Q: The target is the energy transducer TonB from Cellvibrio fontiphilus: MKKSTMALTLLLAGCSSTPTTQKIPHYHPTPSIIQSSESPIYWLSDVVVPPDYPRAALINGVEGCAKIGFTIAPDGTTADPFVMQSFPEGIFDKVSIETALKLTFKPSDTNTNRVAVISSNIFTYGQSNRSFESLSAKCK

The starting nanobody is: DVQLVESGGGLVQPGGSLRLSCAASESNFRLYTMAWYRQGPGEQRELVAVIYSDGGTDYADSVKGRFTISRDNAKNMVYLLMSNLRPEDTAVYYCNRPNGGPWGQGTQVTVSS

In silico complex, binder last:
């Protein structure tokens, strides 16, 4: 059976984000290393940007997390962000993606070739005495 | 992380006023949302007032119309002007960035006659 009725059509619908002003970077070469546990071998944090707290969540006392996956490109910038886990669902996704796109990385001593990798970060959103560890655990 | 030093608390009579100050050490202070919180004895810390990077503000219902948050980005300062104070406003007041780092020592406000 030679059916190539692949979901090519879904790619066409998701290409434009008309309400956002921020273009999401895409890194075309597929990274060779796709496990986030290996990314510290290749890349070290450089610029760290704290996320904004969504106004509605802040006022209503909603706390949570979002784990964002992304590609670290050879220039140390980030691309291709996606939500791996979030709690509560959907509340912190957009702001965490925006924050992940502002992070930068520098190559480690073992990454002189600037190999691109897929990495991730857990963004936590707390206001009370609750520890960031207990919040981040919901997104591991 | 931001280091934060609160000041301006004290003992005041009901109906009185105080102005709290918060000195922030962050070099990019003007980019951050800042907030005042308070914690009464045996209570959880609660959000009191918020000032966003665009200058917008939000307040807890219990303080609306009595408290005013403001900022001076040139001096890296946040202020809370408290008017028409009530005994239930008695608390240690803290400033921080929402989702921020360690809390400062706070400043005690006591409203008593």

A: All structures and binding outcomes here are computed rather than measured.

Q: With the nanobody numbered sequentially, what does Tyr52Gln/Asn99Val do?

A: The calculation strongly disfavors it. Binder Tyr52 in CDR2 rests against target Arg55, while Asn99 in CDR3 contacts target Tyr125 and hydrogen-bonds to the backbone of Thr124 and Gly126. Valine cannot make side-chain hydrogen bonds, which may matter, but the variant has no reliable pose to inspect.

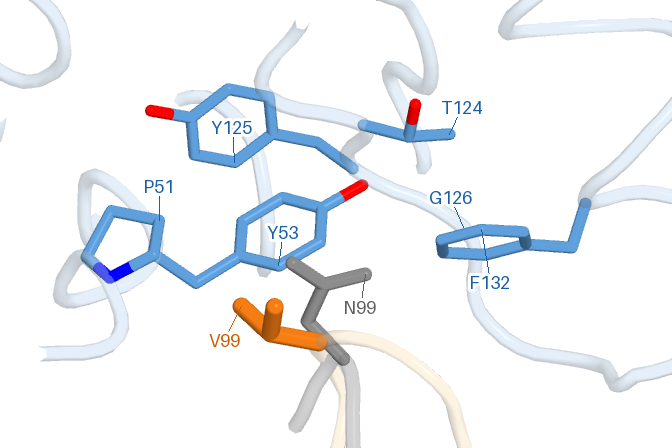
Asn99Val near target Thr124, Tyr125 and Gly126, with the old side chain gray, the new one orange and target residues blue. In every panel, a dashed line is a polar contact in that particular model; only those that persist from model to model count as bonds in the text.

Q: What about Asp58Ser/Arg97Gln?

A: The predicted effect is negative. In the starting design, CDR2's Asp58 lies against target Ile59, and CDR3's Arg97 only grazes target Pro50 and Pro51. Both edits remove a charge, but the variant's placement is uncertain and the cause stays unclear.

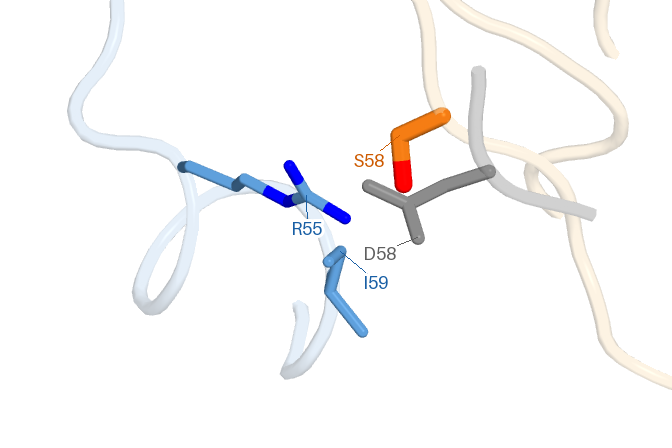
Asp58Ser with target Arg55 and Ile59.

Q: And Tyr32Phe/Val50Phe?

A: It is heavily disfavored by the calculation, with no dependable binding geometry. Binder Tyr32 in CDR1 starts against target Pro50, and Val50 in CDR2 against target Leu58. One edit removes a hydroxyl; the other adds a ring that may crowd the target's helix.

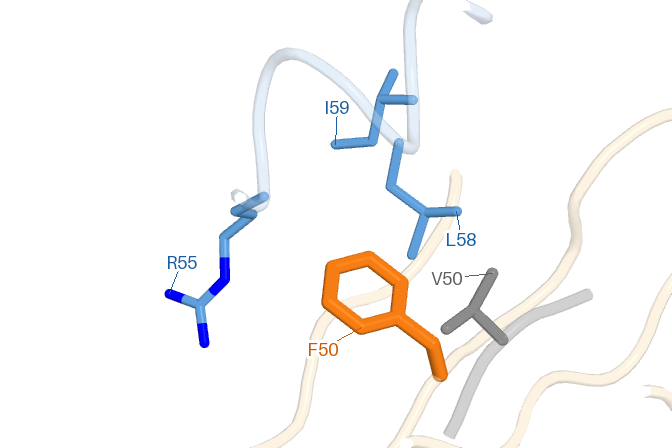
Val50Phe with target Arg55, Leu58 and Ile59.

Q: How does Pro98Trp/Gly100Tyr in CDR3 fare?

A: The predicted effect is strongly negative. Binder Pro98 nestles against target Tyr53 and Leu58, while Gly100 just brushes target Phe132. Two large aromatics could obstruct that fit or reshape the loop, though no trustworthy pose emerges to show it.

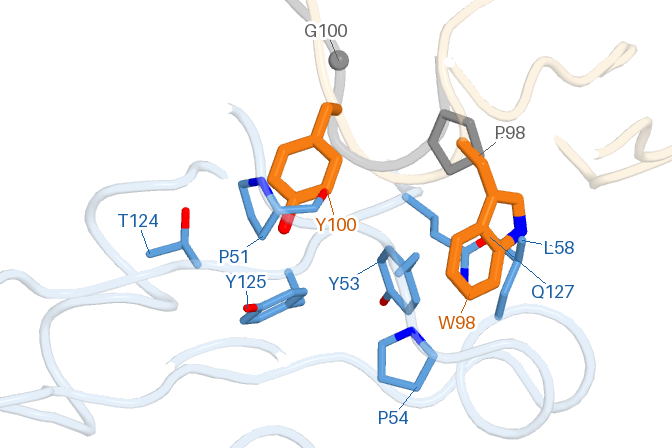
Pro98Trp/Gly100Tyr laid onto the earlier pose, near target Tyr53, Leu58 and Tyr125.

Q: What happens with Tyr52Asp/Asn99Gln?

A: The calculation strongly favors it, and it becomes the running best. Binder Asp52 keeps the contact with target Arg55 and adds a salt bridge, while binder Asp54 loses its own bridge to that arginine. Gln99 retains the side-chain hydrogen bonds to the target backbone at Thr124 and Gly126, gives up the backbone-to-backbone bond, and trades target Tyr125 for Tyr53, which binder Pro98 leaves.

The pose shifts too. Binder Tyr32 now hydrogen-bonds to target Pro50's backbone and lies against target Asp52, to which binder Thr33 gains a backbone hydrogen bond. Better charge pairing and a closer CDR1 fit plausibly help, but neither edit can be credited alone.

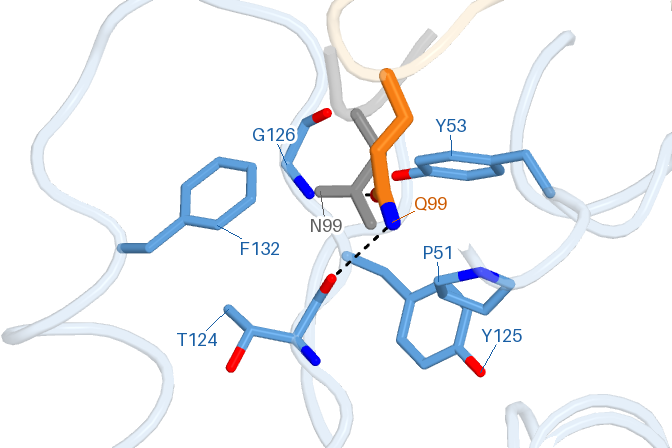
Asn99Gln with target Tyr53, Thr124, Tyr125 and Gly126.

Q: Building on Asp52 and Gln99, what does Tyr32Leu/Thr57Ala do?

A: It has a large negative predicted effect. Leu32 loses the tyrosine's hydrogen bond and packing at target Pro50 and only skims target Asp52. Binder Thr33 also loses a hydrogen bond to target Tyr53's backbone, although Pro98 regains contact with that residue. In CDR2, Ala57 preserves the backbone bond to target Arg55, so the visible damage centers on CDR1.

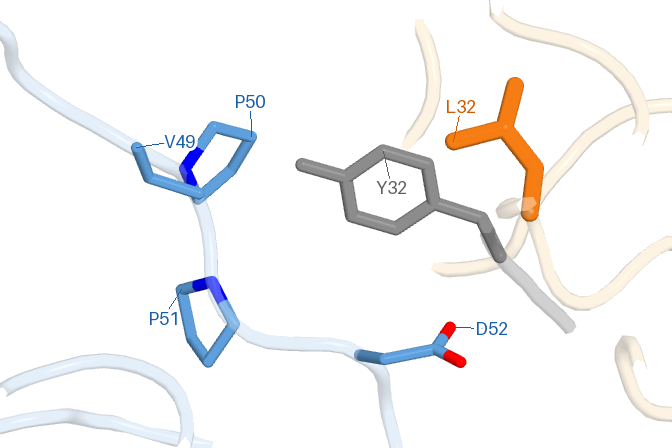
Tyr32Leu with target Pro50, Pro51 and Asp52.

Q: And Ala35Trp/Asp58Trp?

A: This pair is strongly disfavored by the calculation. In the running best, CDR1's Ala35 makes only glancing contact with target Leu58, while binder Asp58 touches target Ile59 and forms a salt bridge with Arg55. The edits remove that charge and add considerable bulk, either of which might explain why no convincing pose is found.

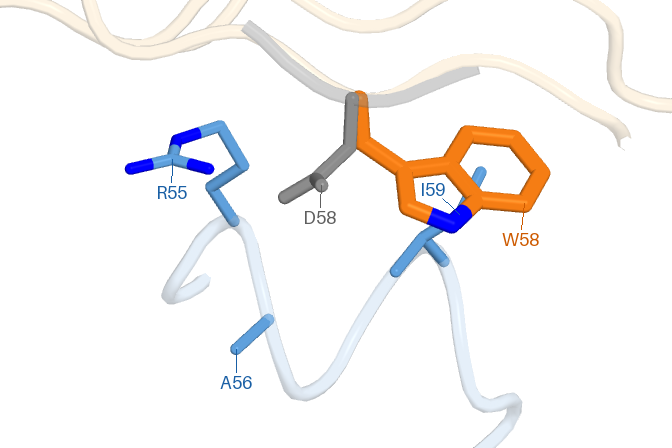
Asp58Trp laid onto the earlier pose, with target Arg55, Ala56 and Ile59.

Q: What comes of Thr33Tyr/Asp58Glu?

A: The predicted effect is sharply negative, and the binder cannot be placed reliably. Thr33 in CDR1 hydrogen-bonds to target Asp52 and to target Tyr53's backbone, a close arrangement that a tyrosine may not fit. Glu58 keeps the charge facing target Arg55 but reaches farther, so retaining that charge is not enough in this pair.

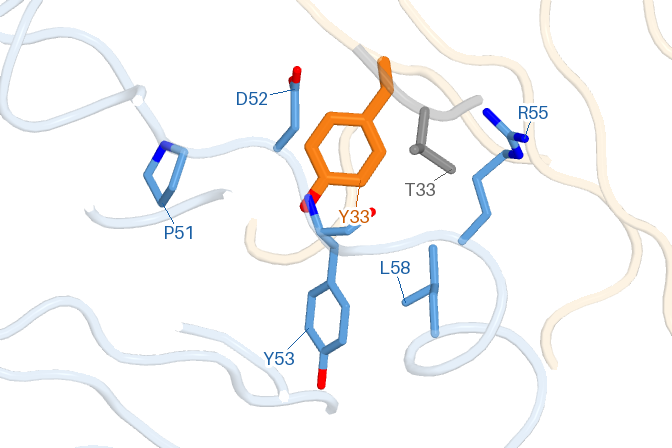
Thr33Tyr with target Asp52, Tyr53 and Arg55.

Q: How about Asp52Tyr/Gly56Ser, both in CDR2?

A: The calculation disfavors it by a wide margin. The restored binder Tyr52 contacts target Arg55 and Leu58 but cannot form the salt bridge. Ser56 hydrogen-bonds to Arg55 in place of glycine's backbone bond. As the pose shifts, binder Pro98 picks up target Tyr53 and Gln99 picks up Pro51, but the CDR1 contacts gained with Tyr52Asp/Asn99Gln disappear. That suggests binder Asp52 helps seat CDR1, although Ser56 could also contribute to the loss.

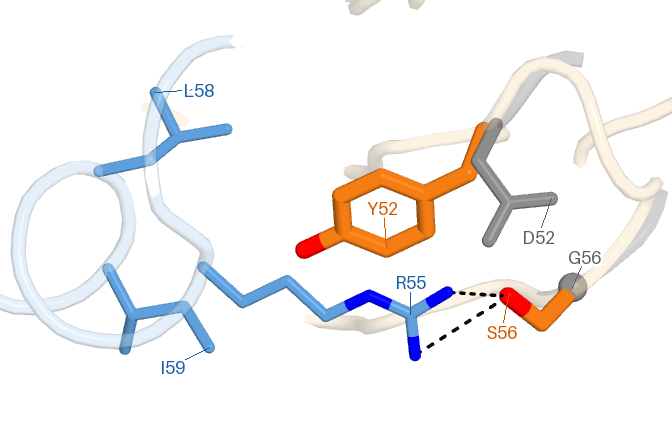
Asp52Tyr/Gly56Ser with the old binder laid onto the new pose, near target Arg55, Leu58 and Ile59.

Q: What does Val50Ser/Asp58Gly give?

A: A strongly negative predicted effect. In the running best, binder Val50 sits against target Arg55, Leu58 and Ile59. Serine offers less hydrophobic surface there, and Gly58 has no side chain to pair with Arg55. Together they probably strip away much of the grip on this helix, though the resulting pose is unresolved.

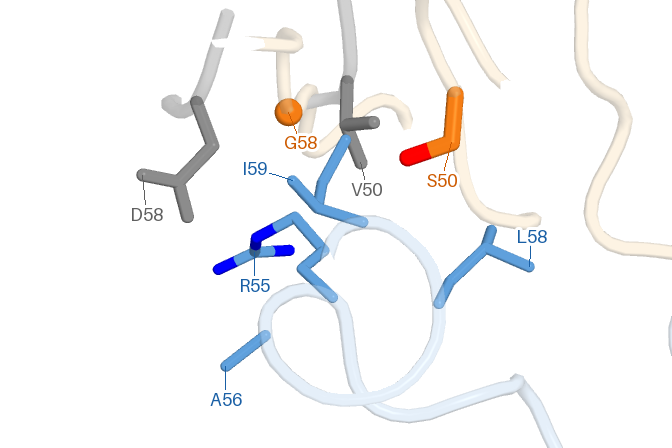
Val50Ser/Asp58Gly with target Arg55, Leu58 and Ile59.

Q: And Val50Tyr/Asp58Trp at the same positions?

A: It too is heavily disfavored by the calculation, without a credible pose. Large rings replace the compact valine beside target Leu58 and the aspartate paired with target Arg55. Since both shrinking and enlarging these residues fare poorly, the helix seems to call for a particular fit and charge.

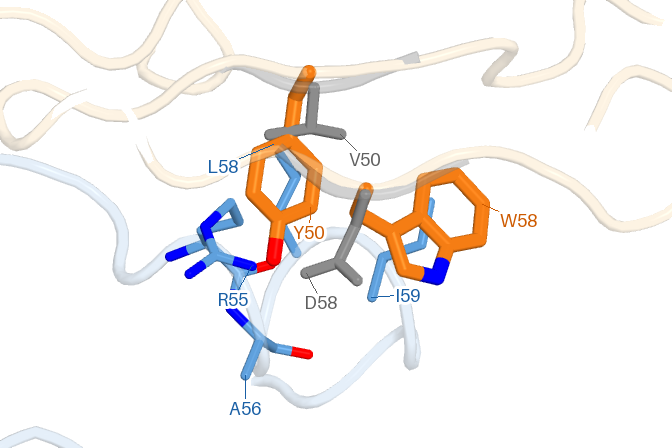
Val50Tyr/Asp58Trp laid onto the earlier pose, with target Arg55, Leu58 and Ile59.

Q: What is the outcome for Leu31Ser/Gln99Tyr?

A: The predicted effect is positive, making this the new running best. In CDR1, Ser31 grazes target Asp52 just as leucine does. Tyr99 lies against target Pro51, Thr124 and Tyr125 and keeps a hydrogen bond to Thr124's backbone. It gives up glutamine's contacts with target Gly126 and Tyr53, while binder Pro98 regains Tyr53. A broad ring suits proline and aromatic neighbors, so better packing is a plausible reason, but Ser31's share cannot be separated.

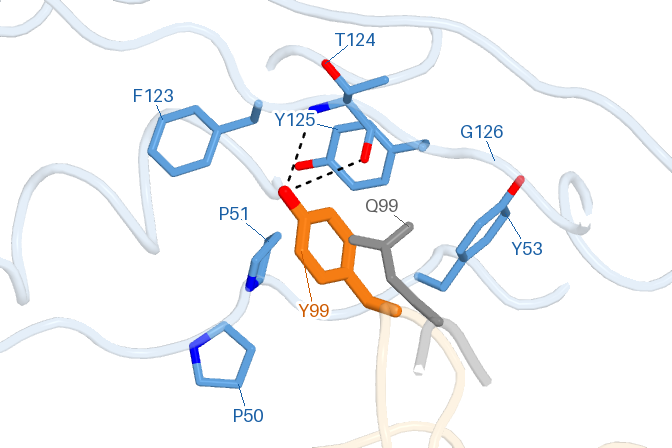
Gln99Tyr with target Pro51, Tyr53, Thr124 and Tyr125.

Q: With Ser31 and Tyr99 carried forward, how does Tyr32Met/Thr57Ala fare?

A: The calculation strongly disfavors it. Binder Tyr32 covers target Pro50, Pro51 and Asp52 and hydrogen-bonds to Pro50's backbone, whereas Met32 hardly reaches Asp52. Binder Tyr99 moves its hydrogen bond from target Thr124 to Pro51's backbone and gains contact with Tyr53. Ala57 again keeps its backbone bond to target Arg55. Flexible methionine seems a poor substitute for the ring and hydroxyl, but Thr57Ala accompanies both this edit and Tyr32Leu and may share the blame.

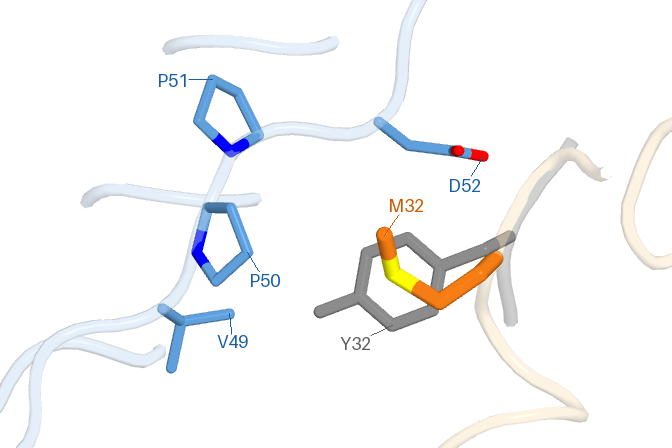
Tyr32Met with target Pro50, Pro51 and Asp52.

Q: What about Ser31Thr/Thr33Ser in CDR1?

A: Its predicted effect is negative. Thr31 stays at the fringe of target Asp52. Ser33 keeps both kinds of hydrogen bond to that aspartate but loses the one to target Tyr53's backbone, while binder Tyr99 gains contact with target Pro50. The methyl group of Thr33 may help orient its hydroxyl, something the more mobile serine would do less well.

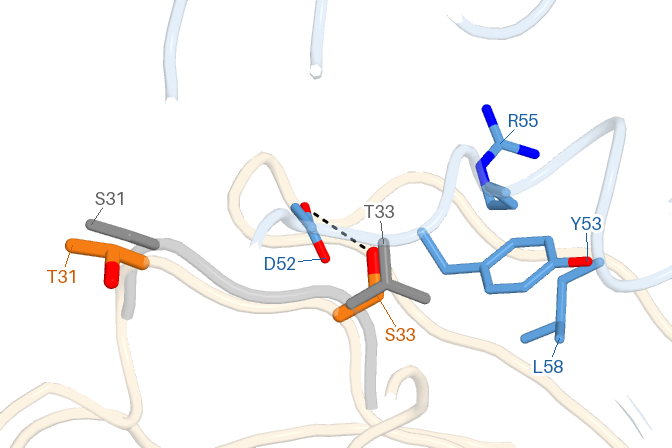
Ser31Thr/Thr33Ser with target Asp52, Tyr53 and Arg55.

Q: And Asp52Phe/Gly55Asp in CDR2?

A: It is strongly disfavored by the calculation and yields no settled pose. Phenylalanine removes binder Asp52's salt bridge to target Arg55. Binder Gly55 has no persistent target contact, and an acid there evidently does not compensate. Replacing the glycine might also strain the loop.

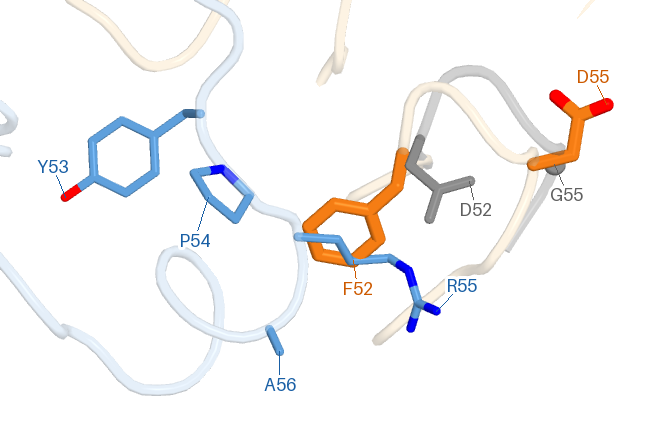
Asp52Phe/Gly55Asp laid onto the earlier pose, near target Tyr53, Pro54 and Arg55.

Q: What does Thr57Trp/Pro98Lys do?

A: The predicted effect is large and negative. Binder Thr57 meets target Arg55 through a backbone hydrogen bond, which a bulky tryptophan could disturb. Lysine puts a flexible, charged chain where rigid Pro98 fits against target Tyr53 and Leu58. Both explanations are tentative, since the variant's placement is uncertain.

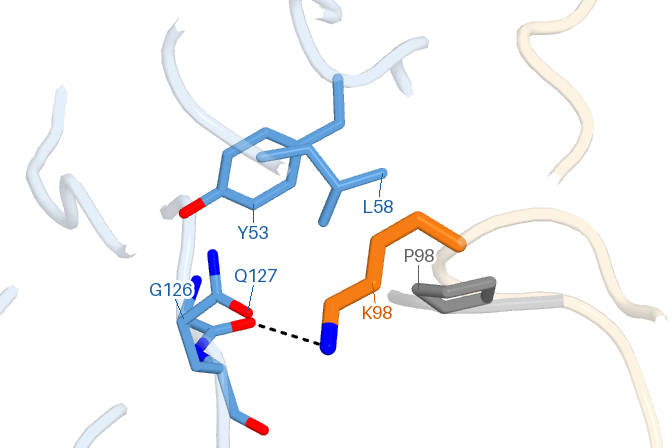
Pro98Lys with target Tyr53 and Leu58.

Q: How does Tyr32Thr/Asp52Trp turn out?

A: The calculation strongly disfavors it, with no reliable pose. Threonine is probably too short to reproduce binder Tyr32's contacts along target Pro50, Pro51 and Asp52, and Trp52 cannot form a salt bridge with target Arg55. Two separate anchors are likely lost at once.

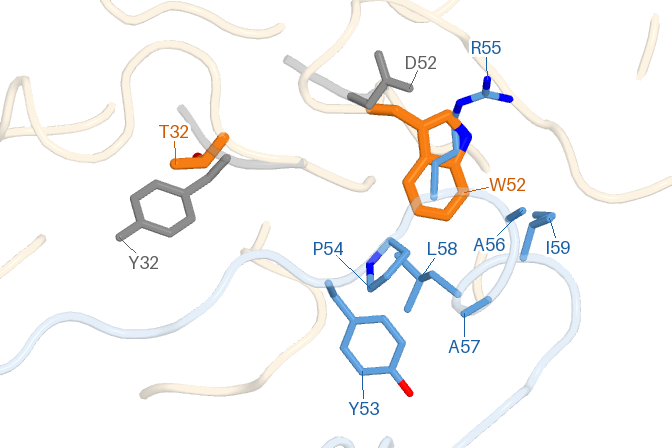
Tyr32Thr/Asp52Trp laid onto the earlier pose, near target Tyr53, Arg55 and Leu58.

Q: Which design is best overall?

A: The one carrying Leu31Ser/Tyr52Asp/Asn99Tyr. The calculation strongly favors it over the start, and its interface is modelled with confidence.

Its sequence is: DVQLVESGGGLVQPGGSLRLSCAASESNFRSYTMAWYRQGPGEQRELVAVIDSDGGTDYADSVKGRFTISRDNAKNMVYLLMSNLRPEDTAVYYCNRPYGGPWGQGTQVTVSS

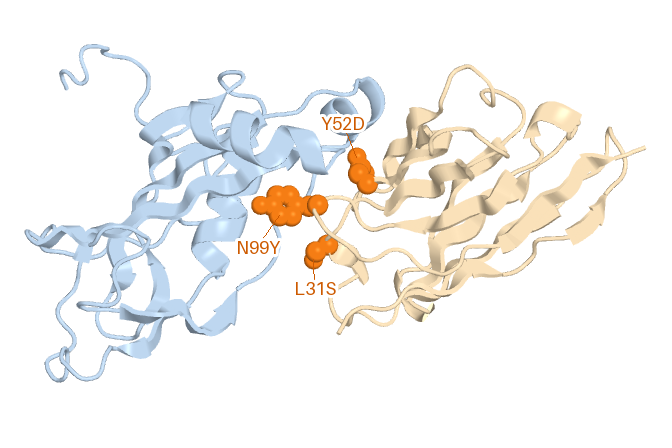
The final complex, with the target pale blue, the binder pale orange and the side chains that differ from the start as orange spheres.

Q: What does this target want from a binder?

A: At the target's helix, the predictions favor short acids at binder positions 52 and 58, both paired with target Arg55, supported by backbone hydrogen bonds from binder Gly56 and Thr57. Beside them, binder Val50, framework Leu47 and Pro98 supply modestly sized hydrophobic side chains for target Leu58, with the first two also covering Ile59 and the proline reaching Tyr53.

Along the target's loop from Pro50 to Tyr53, they favor tyrosine at binder position 32 for packing and a backbone contact, and threonine at 33 for its hydrogen bonds. At binder position 99, they favor a side chain that can hydrogen-bond to target Thr124's backbone, with tyrosine also spanning target Pro51 and Tyr125.

The predictions argue against removing either acid, replacing binder Tyr32, shrinking Val50, or putting large rings at binder positions 33, 35, 50, 52, 57, 58 and 98. Every variant changes two residues, so these preferences for individual positions remain inferences.